Target, a bacterial hemerythrin-like domain-containing protein (possibly a single domain of it): MPVRHPSLVKLSRDHHRALVLAARMRRSSADDARTLATQFLAFLDEADAVHFTEEERFVLPLLAQHLGSAHPLIARTACEHAELRARAKSWGERGCDRVTPEAVRATGELLHDHVRMEERELFPLIEAHATAEQLAALQTQLES

Starting design, a 64-residue minibinder: MSILDLIKMYIPALIRLVKKYIKMIKKDKKNKKSKKNKLKQLKEAIKIVIKDIIRLIKLELEQQ

A model of the two together, with the target as the first chain:
Amino acid sequence: MPVRHPSLVKLSRDHHRALVLAARMRRSSADDARTLATQFLAFLDEADAVHFTEEERFVLPLLAQHLGSAHPLIARTACEHAELRARAKSWGERGCDRVTPEAVRATGELLHDHVRMEERELFPLIEAHATAEQLAALQTQLES
Amino acid sequence: MSILDLIKMYIPALIRLVKKYIKMIKKDKKNKKSKKNKLKQLKEAIKIVIKDIIRLIKLELEQQ
Repeated sequence: MPVRHPSLVKLSRDHHRALVLAARMRRSSADDARTLATQFLAFLDEADAVHFTEEERFVLPLLAQHLGSAHPLIARTACEHAELRARAKSWGERGCDRVTPEAVRATGELLHDHVRMEERELFPLIEAHATAEQLAALQTQLES
Repeated sequence: MSILDLIKMYIPALIRLVKKYIKMIKKDKKNKKSKKNKLKQLKEAIKIVIKDIIRLIKLELEQQ
């Protein structure tokens, strides 16, 4: 596995935490669905404020500069961020005690597949196309 | 990045969600309750993309 470029390491650490949560969500049963839904809300509250916003402000535009604003992975990333935000909003409004294990498992699959796409497809494209100056600027933007 | 470039980046995401919504309308009528819930989720995601575009435009204007 290639070493992750330093400019993206912060985002990959966020992805590790997301994958741990997603693995638990994918195995949800009636006994833990409420707890996992609550953990997903807390995770999404932080991810919405920081991780998703960092990608939307700094990563996606950099990719669009090199590959075009209509690139399918840009559209997929923005789309999946919105789907995850929508799920969190729905669970927060209805209450986590009303969330089924089926919904938790399906959301865990979405989160898992999303993170895998970013690690396996999106980030390698950034690393392949961005200049050294752009990656240094990106690192600064993500660390501020 | 210009405000127009920002909008152009998000239009394909909106189109992708609308296509998912249309595809879900056409799907198996036997699972109407599950279908209704999925349609609601997609509609909410579409609203969120629109809100995100507006938010990102405001952030860009504040930095200019």

The site is mostly helical. Target Leu60, Pro61, Ile74, Ala75, Ala78, Cys79 and Ala82 provide a largely nonpolar surface, accompanied by charged Glu56, Arg57, Arg76, Glu83, Arg85 and Lys89, and by a loop carrying Ser69 and Ala70. The binder meets it with two helices. All structures and outcomes here are computed predictions, untested by experiment.

## Mutant 1

The starting design, the initial running best, receives p.Met9Arg and p.Pro12Lys and ranks far worse. In the binder's first helix, Met9 originally lies against target Leu60, Pro61 and Ile74, and Pro12 against target Ala70. The mutant cannot be placed reliably. Charged side chains probably suit these nonpolar partners poorly, although neither substitution is isolated.

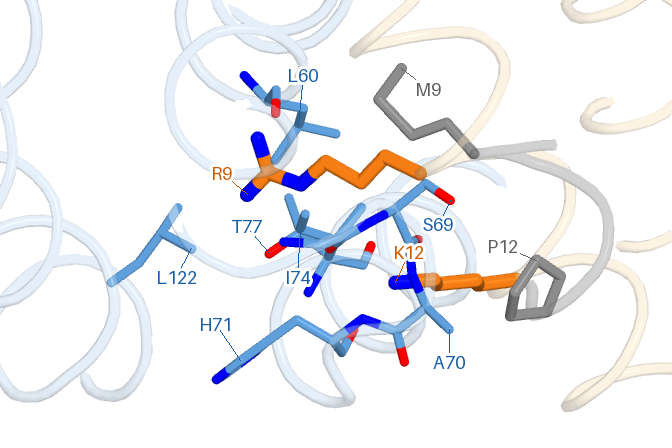
Substitutions p.Met9Arg and p.Pro12Lys are overlaid on the earlier pose, with old side chains gray, new ones orange, and target residues, including Leu60, Ala70 and Ile74, blue. The close-ups each come from a single predicted structure, whose polar contacts are dashed; the discussion ignores those that don't recur across predictions.

## Mutant 2

Combining p.Pro12Val with p.Leu17Met is predicted to be severely damaging. Binder Val12 still touches target Ala70, while Met17 keeps leucine's contact with target Cys79 but loses Glu83. Binder Ala13 also leaves target Ala75 and Ala78. Disturbed first-helix packing may outweigh gains such as a hydrogen bond from binder Tyr10 to target Glu56.

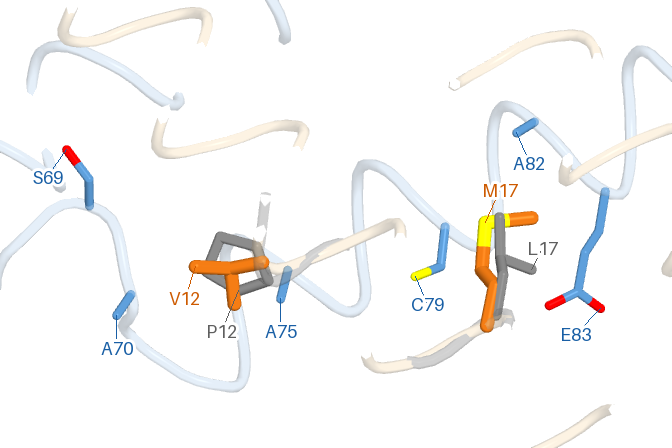
Substitutions p.Pro12Val and p.Leu17Met appear with target Ala70, Cys79 and Glu83.

## Mutant 3

With p.Lys20His, predicted binding is much weaker. Binder Lys20 forms a salt bridge from the first helix to target Glu83, which histidine only grazes. Histidine is shorter and mostly uncharged at neutral pH, so this position probably needs lysine's reach and charge.

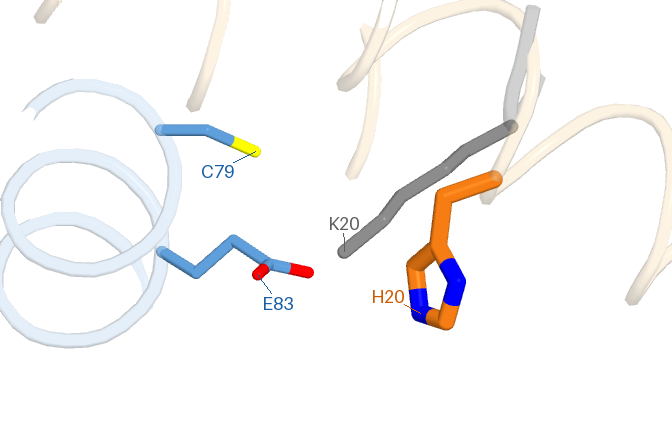
Substitution p.Lys20His is shown beside target Cys79 and Glu83.

## Mutant 4

The pair p.Tyr10Phe and p.Arg16Tyr ranks about level with the running best and is not kept. Binder Phe10 retains target Ala78 and adds Glu56, suggesting that the original hydroxyl is dispensable. Binder Tyr16 stays on target Cys79, shedding both arginine's packing against target Arg76 and the closeness of their positive charges. Gains and losses may cancel.

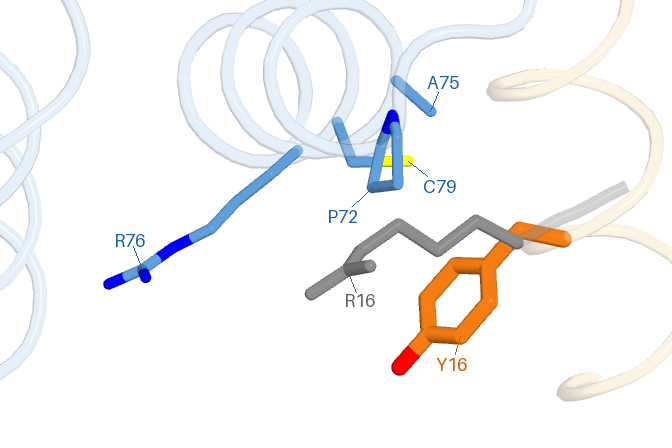
Substitution p.Arg16Tyr is drawn with target Ala75, Arg76 and Cys79.

## Mutant 5

In the second helix, p.Ile48Ala is predicted to be tolerated, with little change, and is not carried forward. Binder Ile48 spans target Ala82, Arg85 and Ala86, whereas alanine reaches only Ala82. The extra packing apparently contributes little.

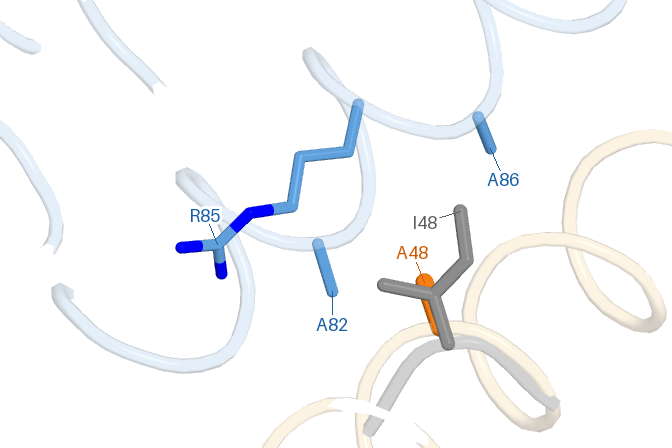
Target Ala82, Arg85 and Ala86 accompany p.Ile48Ala.

## Mutant 6

Under p.Lys8Val and p.Leu17Arg, the modelled interface deteriorates sharply. Beforehand, binder Lys8 only brushes target Ser69, while Leu17 rests on target Cys79 and Glu83. No dependable pose remains. Arginine may be hard to accommodate despite the nearby glutamate, but the valine could also contribute.

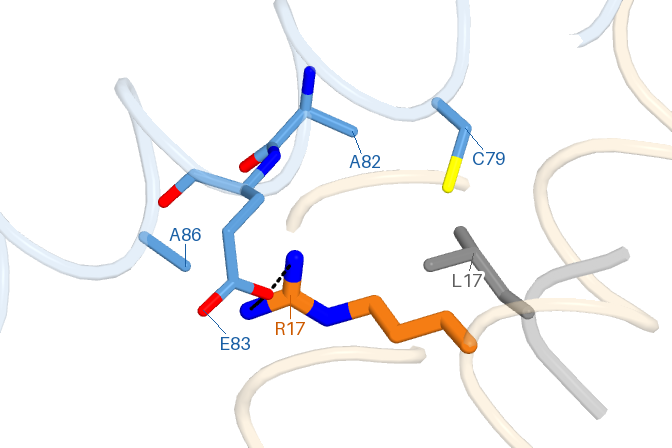
Substitution p.Leu17Arg appears with target Cys79, Ala82 and Glu83.

## Mutant 7

Alone, p.Asp52Ala is computed to be highly unfavorable. Binder Asp52, in the second helix, forms a salt bridge with target Arg85 while sitting near the like-charged target Glu56. With alanine, the binder's placement becomes uncertain, suggesting that the bridge is worth more than relief from that repulsion.

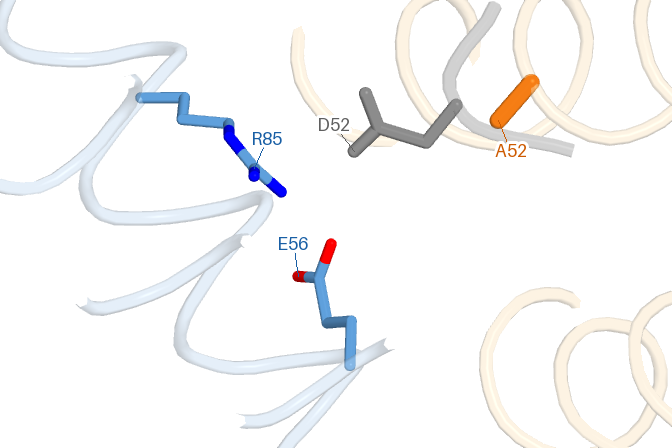
Substitution p.Asp52Ala is shown with target Glu56 and Arg85.

## Mutant 8

The mutant carrying p.Met1Ile and p.Leu17Tyr ranks far worse. Binder Ile1 preserves methionine's contact with target Pro61. Binder Tyr17 touches target Cys79 and hydrogen-bonds to its backbone, but lacks leucine's contact with Glu83, and binder Ala13 loses target Ala78. The ring may displace neighboring packing, though its effect is not isolated.

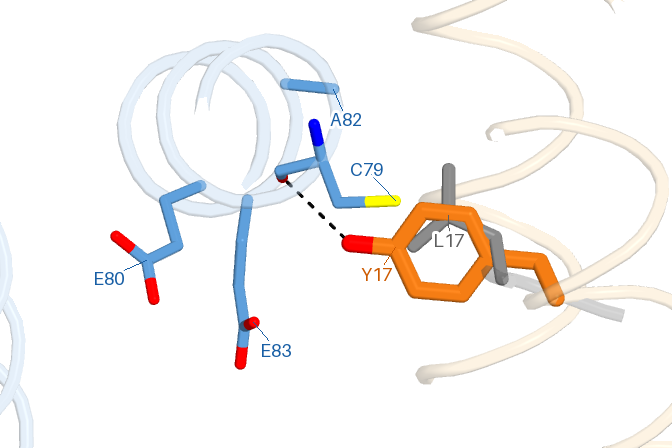
Target Cys79, Glu80, Ala82 and Glu83 are drawn with p.Leu17Tyr.

## Mutant 9

Together, p.Ala45Gly and p.Leu59Ile make predicted binding much weaker. Binder Ala45 sits against target Ala82 and Glu83, whereas glycine scarcely reaches Ala82 and Ala86. Binder Ile59 meets target Arg57 just as leucine does. Lost packing and a less stable second helix are plausible causes, since both new residues favor helices less than those they replace.

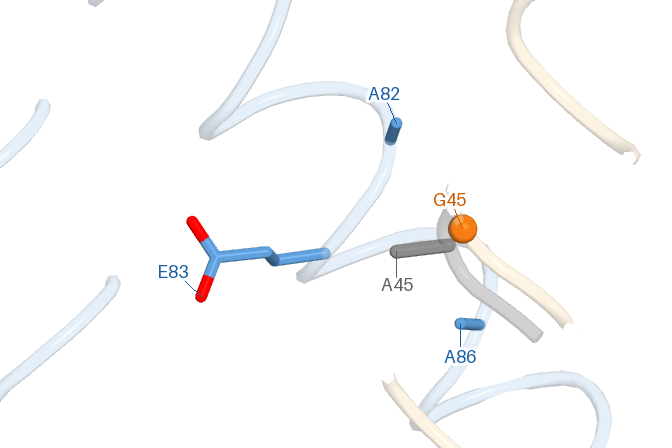
Substitution p.Ala45Gly appears beside target Ala82, Glu83 and Ala86.

## Mutant 10

Introducing p.Pro12Gln and p.Leu17Phe is predicted to be very damaging. The original binder residues contact target Ala70 and the Cys79/Glu83 patch, respectively. The mutant has no trustworthy pose, so its contacts cannot explain the result. Crowding by the rigid ring is one possibility.

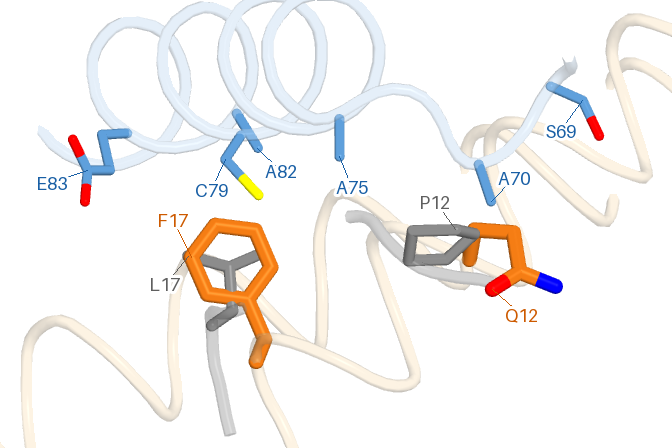
Substitutions p.Pro12Gln and p.Leu17Phe are shown with target Ala70, Cys79 and Glu83.

## Mutant 11

After p.Ala13Ile, the modelled interface deteriorates greatly. The methyl group of binder Ala13 fits against target Ala75 and Ala78, and isoleucine leaves no reliable arrangement. Facing alanines let helices approach closely, so a branched side chain probably holds them apart.

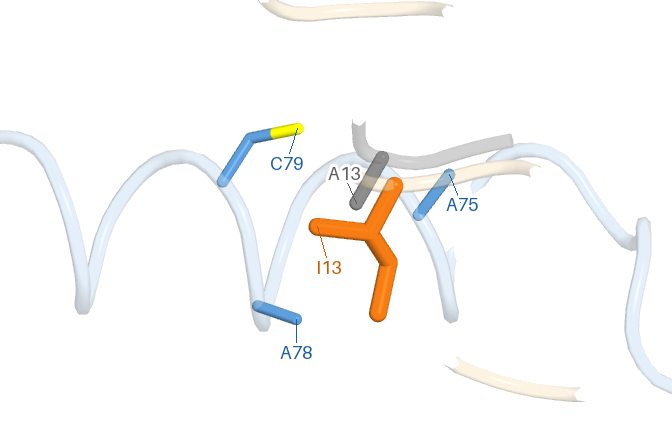
Target Ala75, Ala78 and Cys79 accompany p.Ala13Ile.

## Mutant 12

Pairing p.Leu17Gly with p.Ile48Leu is computed to be strongly unfavorable. The complex becomes too uncertain to interpret. Glycine removes the binder side chain facing target Cys79 and Glu83 and may loosen the first helix. Leucine's different branching beside target Ala82, Arg85 and Ala86 could also matter.

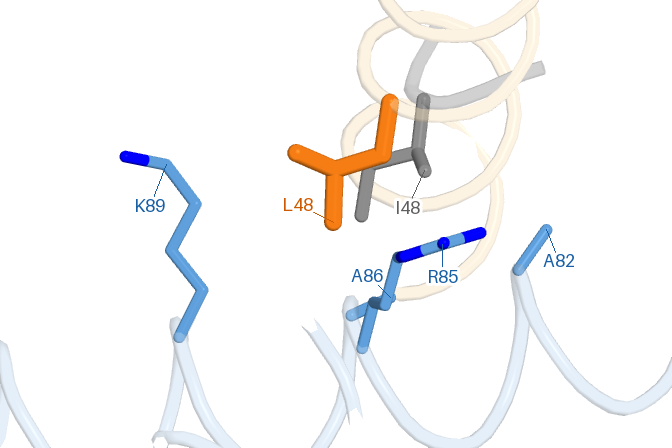
Substitution p.Ile48Leu is drawn with target Ala82, Arg85, Ala86 and Lys89.

## Mutant 13

With p.Ala13Leu, the design ranks far worse. Alanine's fit against target Ala75 and Ala78 gives way to an uncertain placement. Leucine forms helices readily, so excess bulk explains both this result and the isoleucine result better than helix preference does.

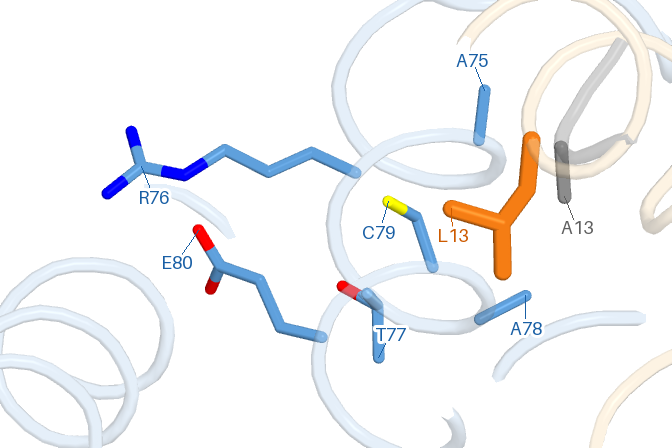
Substitution p.Ala13Leu is overlaid on the earlier pose near target Ala75, Ala78 and Cys79.

## Mutant 14

By itself, p.Arg16Tyr is predicted to be roughly neutral, and it is not retained. Binder Tyr16 keeps target Cys79 while losing both packing and likely repulsion at target Arg76. Binder Met9 gains target Ala64, but binder Pro12, Ala13 and Leu17 lose target Ala70, Ala78 and Glu83, respectively. These shifts may offset any benefit from removing the charge.

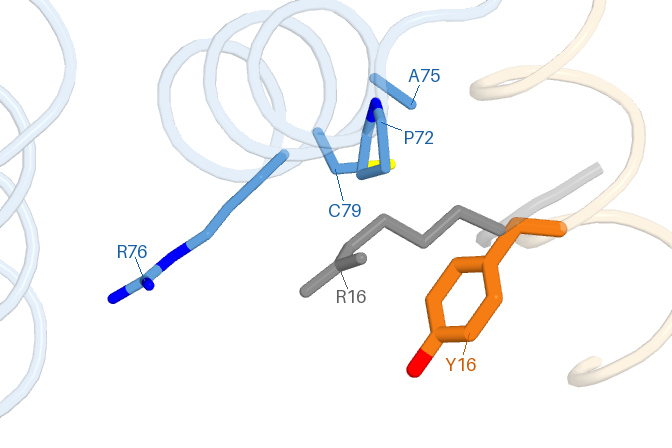
Substitution p.Arg16Tyr appears with target Pro72, Ala75, Arg76 and Cys79.

## Mutant 15

For p.Ala13Met with p.Leu42Arg, predicted binding is far weaker. Originally, binder Ala13 nestles against target Ala75 and Ala78, while Leu42 hardly meets target Glu83. No credible pose emerges. Crowding at binder position 13 would match the earlier single substitutions, although arginine's role is unresolved.

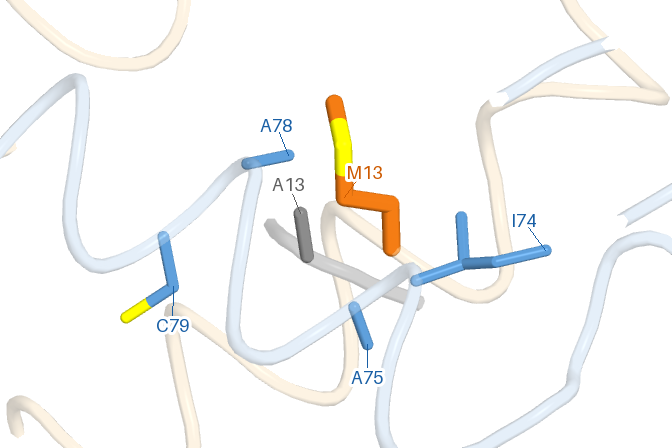
Substitution p.Ala13Met is superimposed on the earlier pose beside target Ile74, Ala75, Ala78 and Cys79.

## Mutant 16

Alone, p.Arg16Leu is predicted to be advantageous, and this mutant becomes the running best. Binder Leu16 keeps arginine's contact with target Cys79 but no longer touches target Arg76 or places a positive charge beside it. Tyrosine also removes that charge, without a gain, so leucine's advantage probably lies in doing so while preserving the surrounding packing.

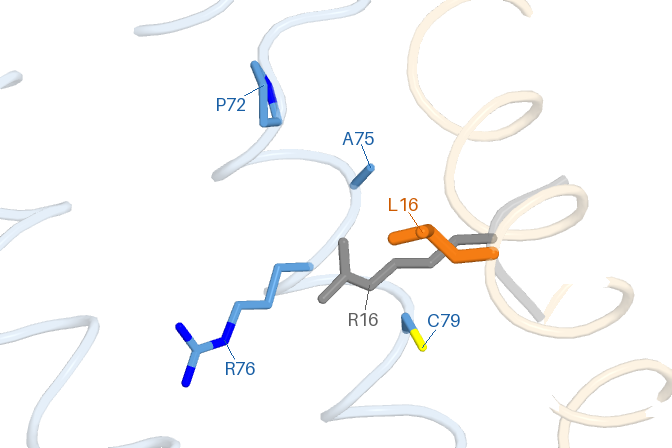
Target Ala75, Arg76 and Cys79 are shown with p.Arg16Leu.

## Mutant 17

When p.Leu17Ala and p.Lys40Arg are added, the modelled interface improves, and both join p.Arg16Leu in the running best. Binder Ala17 gives up leucine's packing on target Cys79 and Glu83, only skimming Cys79, while binder Leu16 gains target Arg76. Binder Arg40, like lysine, remains near the positive target Arg94. A small, helix-favoring residue may let the first helix settle better, but neither substitution can be credited alone.

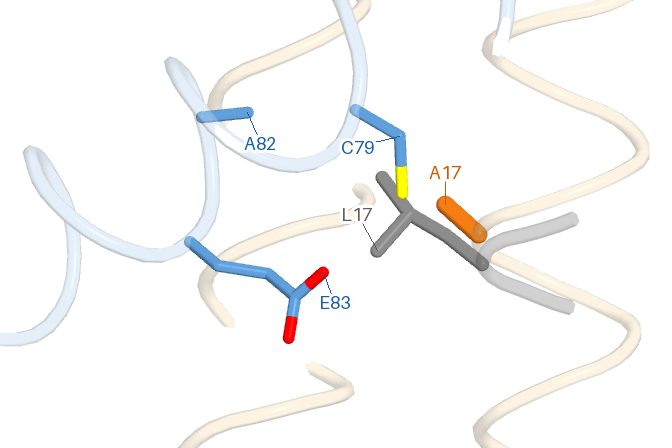
Substitution p.Leu17Ala is drawn beside target Cys79, Ala82 and Glu83.

## Mutant 18

On this background, p.Met9Thr is computed to be very unfavorable and is dropped. Binder Met9 covers target Leu60, Pro61 and Ile74, but the shorter, polar threonine reaches only Leu60. New hydrogen bonds, from the binder Lys8 backbone to target Ser69 and from binder Tyr10 to the target Glu56 backbone, apparently cannot replace that nonpolar packing.

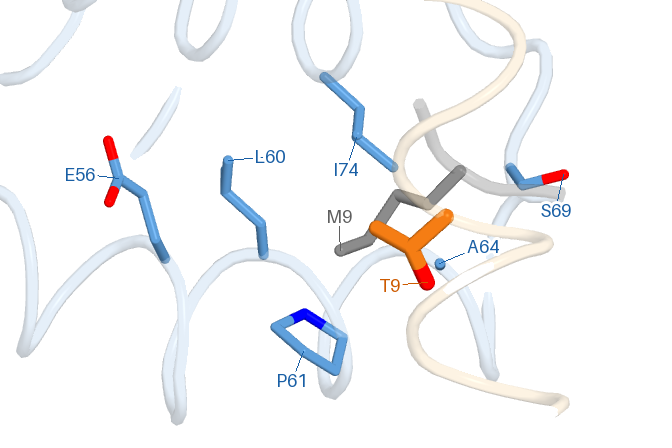
Substitution p.Met9Thr appears with target Leu60, Pro61 and Ile74.

## Final design

The overall best is mutant 17, which carries p.Arg16Leu, p.Leu17Ala and p.Lys40Arg. It ranks far better than the start, and its interface is predicted with confidence.

Final sequence: MSILDLIKMYIPALILAVKKYIKMIKKDKKNKKSKKNKLRQLKEAIKIVIKDIIRLIKLELEQQ

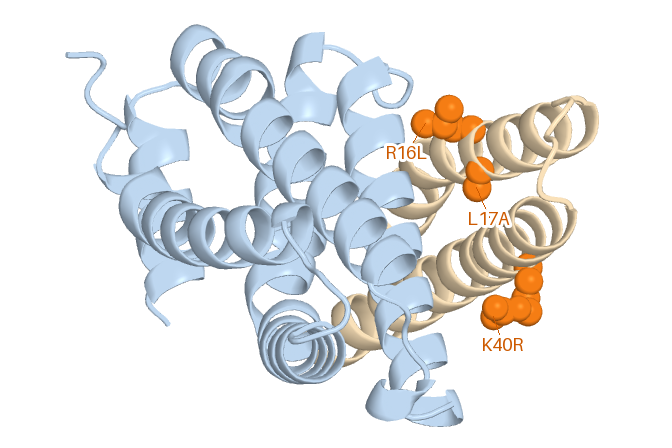
The whole final complex shows the target in pale blue and the binder in pale orange, with side chains that differ from the start as orange spheres.

## What the predictions favor

On the binder's first helix, the predictions favor a long nonpolar side chain at position 9, with methionine covering target Leu60, Pro61 and Ile74. They favor a small alanine at 13 against target Ala75, an uncharged leucine at 16 across target Ala75, Arg76 and Cys79, and a positive lysine at 20 reaching target Glu83. Alanine at binder position 17 is supported only together with arginine at 40.

On the second helix, they favor acidic Asp52 paired with target Arg85, and probably alanine at 45 against target Glu83. Binder Glu44 and Arg55 form salt bridges with target Lys89 and Glu56, respectively, though their importance is untested. Binder position 48 tolerates trimming to alanine.

The predictions argue against enlarging binder Ala13, making position 9 short or polar, and breaking the salt bridges at 20 and 52. On evidence from paired substitutions only, they also disfavor glycine in these helices, replacing binder Pro12, and long or aromatic side chains at 17. Overall, they favor close nonpolar packing supported by matched charges over extra hydrogen bonds gained at that packing's expense.